Nanobody variants against IS66 TnpB

The target is the bacterial IS66 family insertion sequence element accessory protein TnpB.

Target sequence: MIQVPAQASVFVMHESVSFRNGIDGLAAVARVVLGQVPMSGAFFVFRNRGRHMLRILYYDGGGFWLCTRRLSKGRFSNWPTGDGTQPCSPLLARDLQVLIWGGDPSSCSFPELWRKIA

Starting nanobody, numbered sequentially along the chain: EVQLVESGGGLVQPGGSLTLSCAASGFTISSYSMAWYRQAPGKKRELVAGINTDGTLFYMDSVKGRFTISRDNAKNSVYLQMNSLRAEDTAVYYCAALDAKRIRYDYWGQGTLVTVSS

Computed backbone of the complex, before any changes:
Amino acid sequence: MIQVPAQASVFVMHESVSFRNGIDGLAAVARVVLGQVPMSGAFFVFRNRGRHMLRILYYDGGGFWLCTRRLSKGRFSNWPTGDGTQPCSPLLARDLQVLIWGGDPSSCSFPELWRKIA
Amino acid sequence: EVQLVESGGGLVQPGGSLTLSCAASGFTISSYSMAWYRQAPGKKRELVAGINTDGTLFYMDSVKGRFTISRDNAKNSVYLQMNSLRAEDTAVYYCAALDAKRIRYDYWGQGTLVTVSS
């Protein structure tokens, strides 16, 4: 099971992509479409065109991992889409867990992350 | 004044070719990832192709092998060579510049219409 550190950078691509893209192809998407460094250690999240699968690409310092999750039923219908001015949405690691299970991170109620100290 | 201006659209028969141009003014494209998007009547705007500052390319599967994106930083321009055009390629084509630090498209062109009609 993939473990996503709580402070990891997570980017969810708004547009669906073909899952015929392997590691190299999805790394190119991260670099070209998202403007991010594929080997940064950030987690890049993609949805297939059928909306029933997601993939997570990340580099752990020694290699790339490409994790695939296929829903037994239903679709990833609550996918971040933004307002059209950004190619992706950043997520917190906890929001990614909601998304992985097909939930809607924007509909979840969470405790405040922290209080303003200064 | 900051602008992206697309040109080269028009009417073409299926199997035909067109070259789209996107000229930038008021800023330099050398530090931007550049992308072509398209929007068919009644459909959402979709990504077509992208090219990063280092020349790394990405194409959506629907156009891979038929379209070629390129950039010429000296002319401050981006091009889309479209070959083997199909009726489903009919759309308004938009050029966009991605600010990788903000992960946001800072600039969009007004679009150029491509019609593929038998």

All structures and binding effects here are computed with a model rather than measured.

The first mutant makes two swaps in the binder's CDR2, N to S at position 52 and F to L at position 58. N52 hydrogen-bonds to the backbone of target R31 and touches V32, while F58 rests on the target's helical V29, V32 and V33. Together the swaps are expected to raise affinity greatly, and this becomes the best design so far. S52 keeps target V32, L58 keeps V29 and V32, binder T53 gains a hydrogen bond to R31, and binder L47 leaves V33. Smaller side chains may seat CDR2 better, though neither swap can be credited alone.

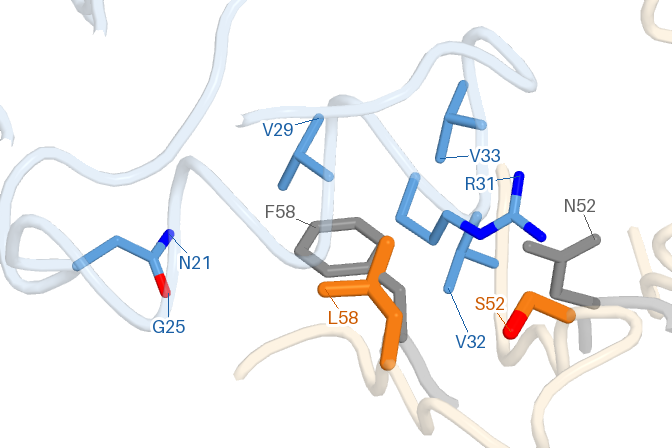
N to S at 52 and F to L at 58, old side chains gray and new orange, with target V29, R31, V32 and V33 in blue. Here and below, any dashes link polar atoms that lie close in one sampled model; the text goes by what most predictions agree on, which may be fewer bonds.

Building on that design, the next mutant swaps G to Y at position 50, where the CDR2 glycine only grazes target V32. This greatly weakens predicted affinity. No reliable pose emerges, perhaps because a ring cannot fit so near the helix.

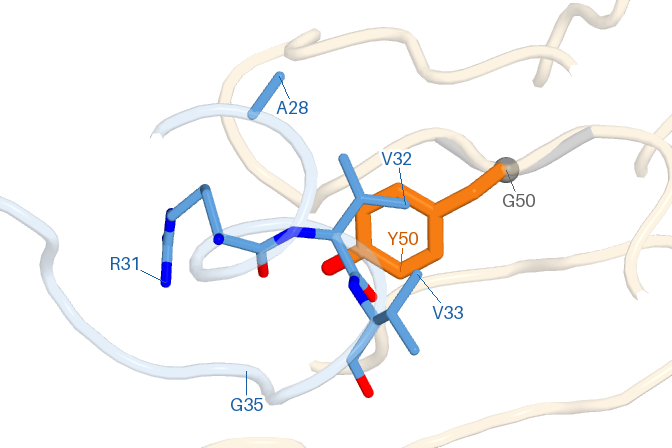
G to Y at 50, overlaid on the earlier pose beside target V32 and V33.

L to W at position 58 replaces the leucine lying on target V29 and V32. The swap weakens modelled binding, so leucine stays. Tryptophan keeps both valines, reaches target A28 and hydrogen-bonds to N21, so the contacts do not explain the loss.

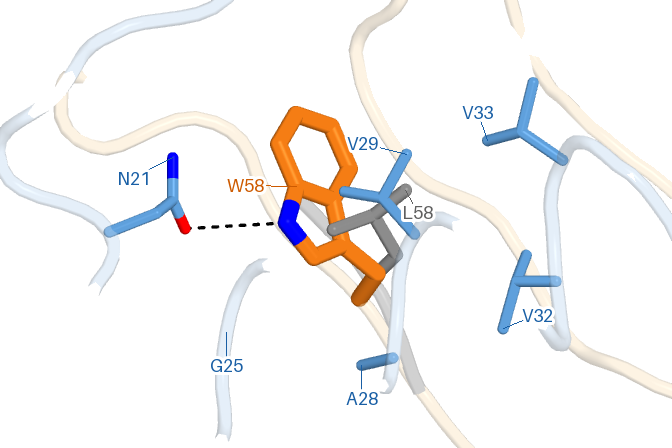
L to W at 58, with target N21, A28, V29 and V32.

In CDR1, S to Y at position 33 replaces a serine that just brushes target R31 and V32. Our calculations indicate that it strongly disfavors complex formation. The binder cannot be placed with confidence, which suggests too little room for tyrosine.

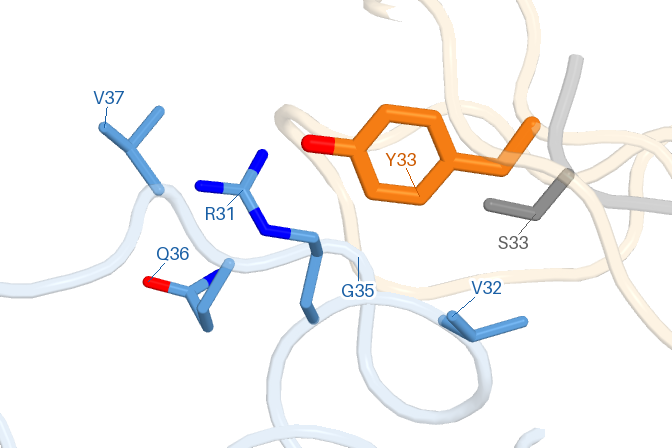
S to Y at 33, with target R31, V32 and G35.

S to M at position 33 puts a flexible chain at the same light contact. It is expected to lower affinity sharply. The pose is again uncertain, so size is a likelier problem than the ring itself.

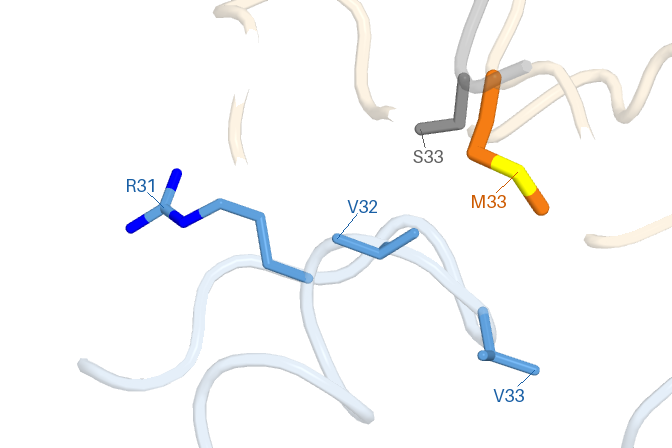
S to M at 33, with target R31, V32 and V33.

In CDR3, Y to V at position 105 replaces a tyrosine that lies on target P87 and shares a backbone hydrogen bond with T85. Predicted affinity weakens. Valine keeps P87 but makes its backbone bond to target Q86, and binder I103 moves from P87 to L34. The ring may help hold the two loops in register.

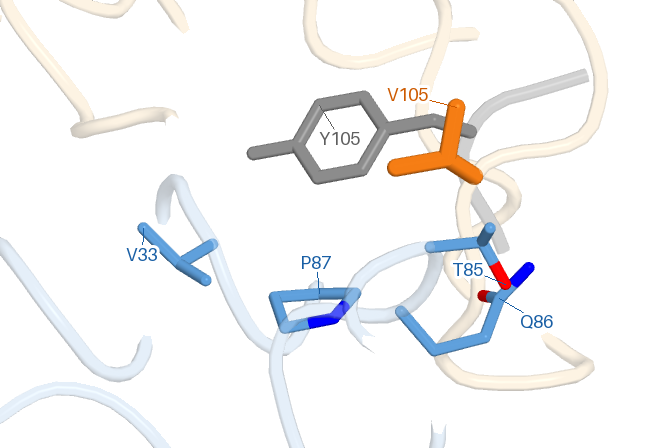
Y to V at 105, with target T85, Q86 and P87.

I to L at position 103 alters a CDR3 residue resting on target F11 and P87. It weakens computed binding. Leucine keeps F11 but trades P87 for C88. As the side chains are isomers, this hydrophobic patch probably prefers isoleucine's shape, branched close to the backbone.

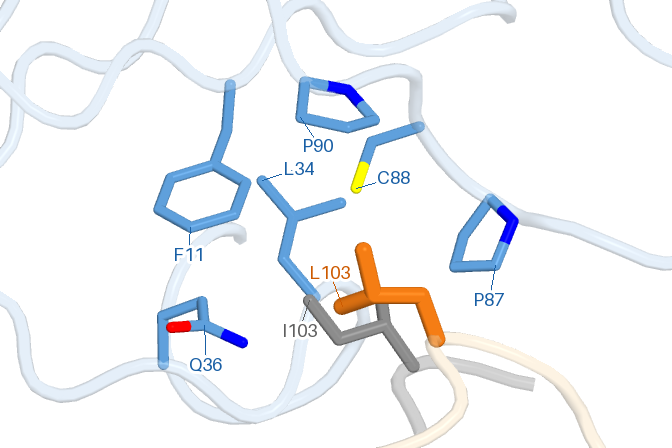
I to L at 103, with target F11, P87 and C88.

I to G at position 103 removes that side chain altogether. Our calculations indicate that this strongly disfavors the complex. Glycine loses target F11 and P87 and only skims L34, G35 and Q36, likely leaving the patch uncovered. Binder T53, T56 and D61 also lose contacts.

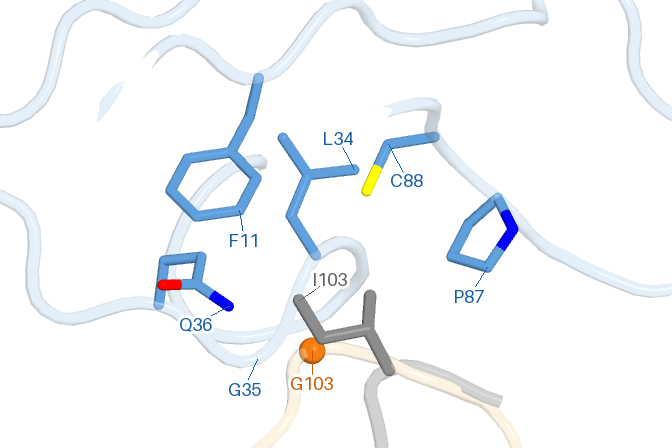
I to G at 103, with target F11, L34, Q36 and P87.

Y to R at position 105 puts a charge where tyrosine meets target T85 and P87. It is expected to lower affinity greatly. Arginine scarcely reaches T85, the pose shifts, and binder L98 and I103 lose target P87 and F11 respectively. A flexible, charged chain seems a poor substitute for a flat ring against proline.

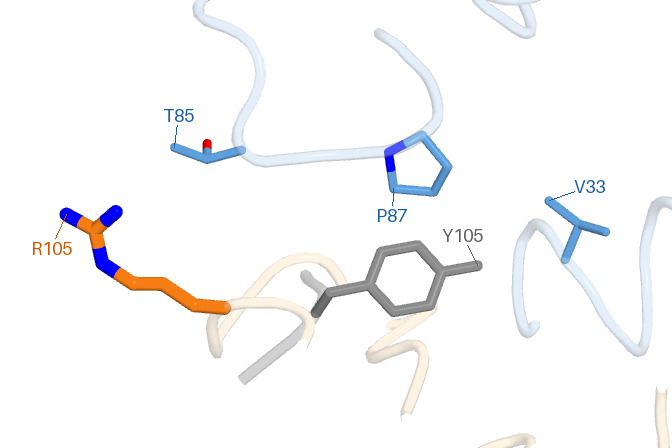
Y to R at 105, with target V33, T85 and P87.

L to A at position 58 trims the side chain on target V29 and V32. It leaves predicted affinity about as is, and leucine is retained. Alanine still touches both valines and adds target A28, so bulk appears unnecessary here.

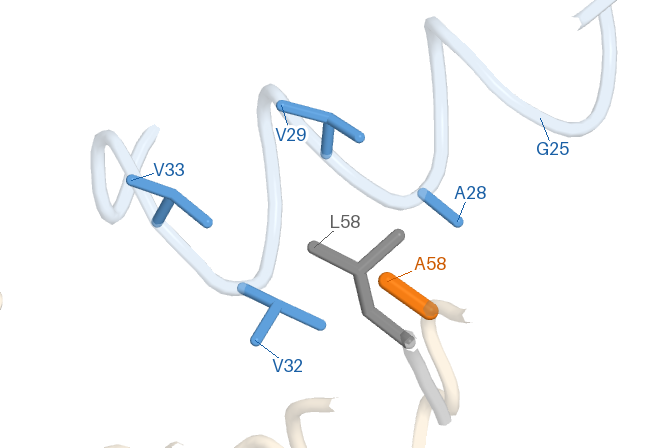
L to A at 58, with target A28, V29 and V32.

A to P at position 100 changes a CDR3 alanine that touches target G35. It strengthens modelled binding and joins the best design so far. Proline keeps G35 and adds a backbone hydrogen bond to target Q36, while binder S52 reaches R31. Its ring restricts the backbone and may steady a suitable loop shape.

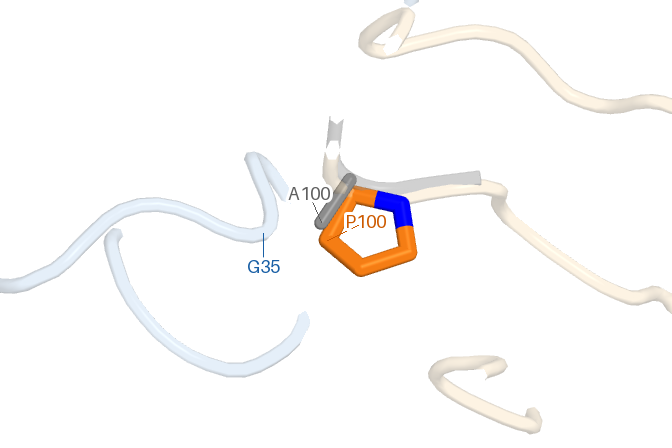
A to P at 100, with target G35.

The next mutant pairs L to Y at position 98 with I to T at position 103, both in CDR3. L98 touches target L34 and P87, and I103 now touches F11, Q36, P87 and C88. Our calculations indicate that the pair strongly disfavors complex formation. No dependable pose results. Crowding at 98 or polarity at 103 could be responsible, but the effects cannot be separated.

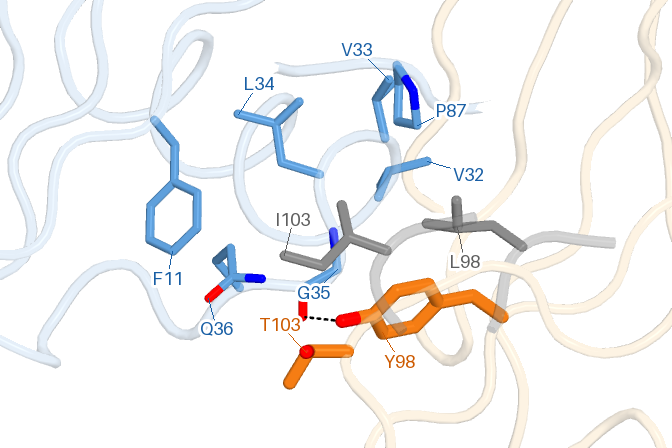
L to Y at 98 and I to T at 103, with target F11, L34 and P87.

L to I at position 98 reshapes the side chain on target L34 and P87. It is expected to raise affinity and is carried forward. Isoleucine lies on target V33 instead, and binder S33 settles against V32. In the binder's framework, E46 gains a salt bridge to target R49 and L47 a backbone hydrogen bond to E15, while CDR2 loses some contact with R31 and A28. The benefit may come from this wider adjustment.

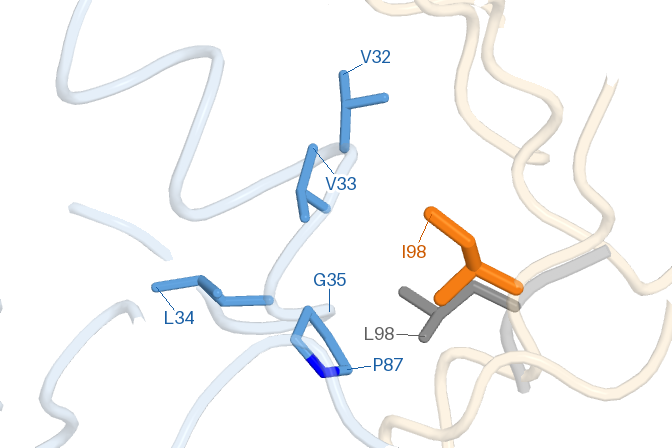
L to I at 98, with target V33, L34 and P87.

R to G at position 104 removes a CDR3 side chain lying against target Q86. Predicted affinity weakens greatly. The model finds no trustworthy pose, and glycine may both give up that contact and loosen the loop between binder I103 and Y105.

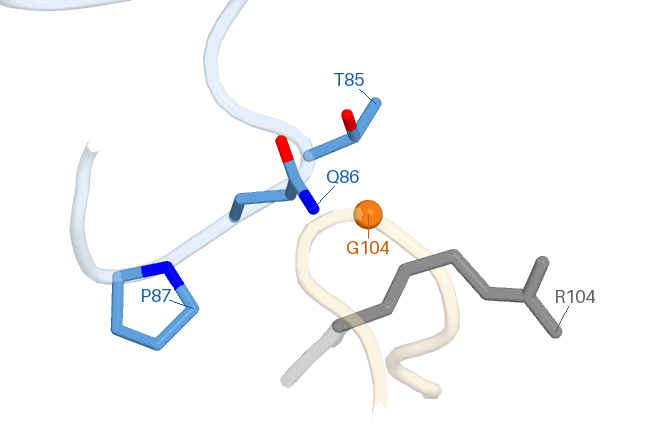
R to G at 104, overlaid on the earlier pose beside target T85, Q86 and P87.

In CDR2, S to L at position 52 comes with D to S at position 54. S52 touches target V32, and D54 forms a salt bridge with R31. The pair greatly weakens computed binding. The pose is unresolved, and added bulk, the missing charge or both could be the cause.

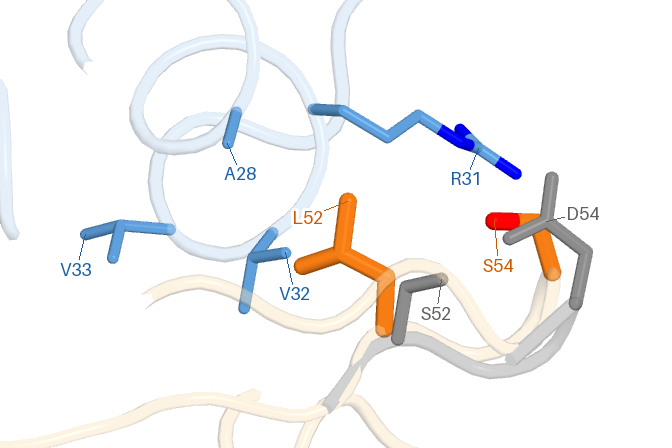
S to L at 52 and D to S at 54, overlaid on the earlier pose beside target R31 and V32.

Y to W at position 105 enlarges the ring now lying along target T85, Q86 and P87. Our calculations indicate that it disfavors the complex. Tryptophan keeps those contacts and the backbone bond, and adds target E15 and G84, but binder L47 loses its hydrogen bond to E15. The larger ring may disturb that neighboring contact.

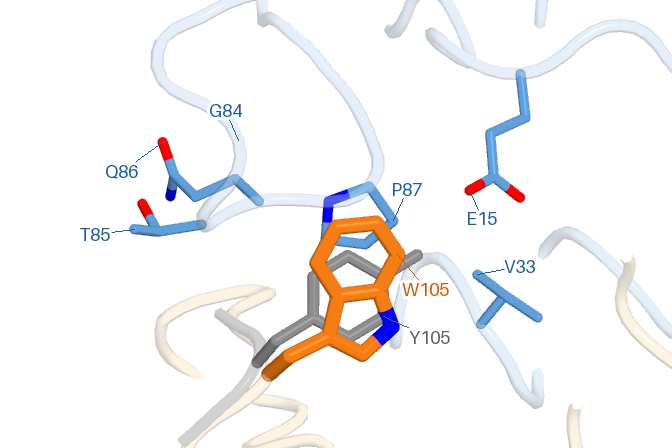
Y to W at 105, with target E15, G84, T85 and P87.

S to Y at position 33 recurs, now with the serine touching target V32 and hydrogen-bonding to its backbone. It is expected to lower affinity sharply. Once more there is no convincing pose, consistent with a tight space beside the helix.

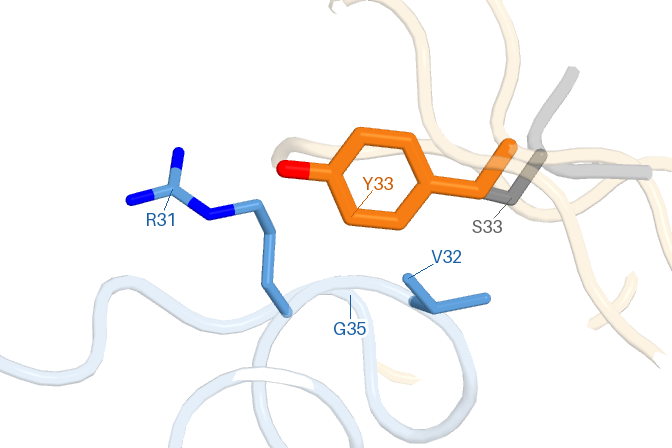
S to Y at 33, with target R31, V32 and G35.

The best design overall carries N to S at position 52, F to L at position 58, L to I at position 98 and A to P at position 100. It is predicted to bind far better than the start, with a confidently modelled interface.

Its sequence: EVQLVESGGGLVQPGGSLTLSCAASGFTISSYSMAWYRQAPGKKRELVAGISTDGTLLYMDSVKGRFTISRDNAKNSVYLQMNSLRAEDTAVYYCAAIDPKRIRYDYWGQGTLVTVSS

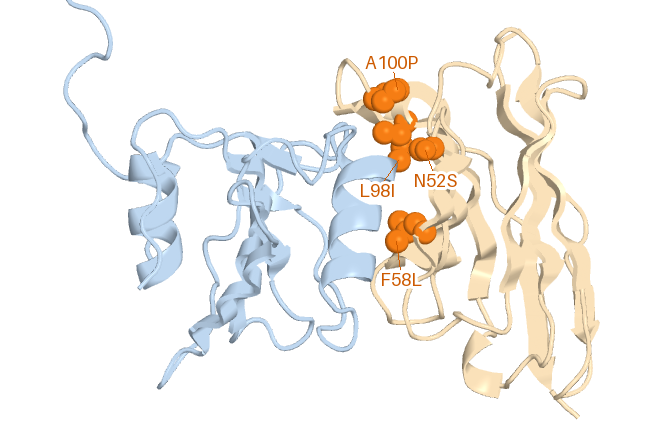
The whole complex, target pale blue and binder pale orange, with side chains that differ from the start as orange spheres.

The predictions favor a binder that covers both the target helix around V32 and the patch formed by F11 and T85 to C88. Against the helix, they favor small residues at binder positions 33, 50 and 52, leucine or alanine at 58, and isoleucine at 98. At the patch, they favor isoleucine at 103, arginine over glycine at 104, and tyrosine at 105, with proline at 100 in the same loop. Binder E46, D54 and D61 pair with target R49, R31 and R20 respectively, though no mutant isolates these salt bridges.

The swaps to avoid, by these predictions, are bulky residues at 33 or 50, glycine at 103 or 104, and arginine at 105. Leucine at 103, valine at 105, and tryptophan at 58 or 105 cost less but still lower predicted affinity, even though tryptophan touches more of the target.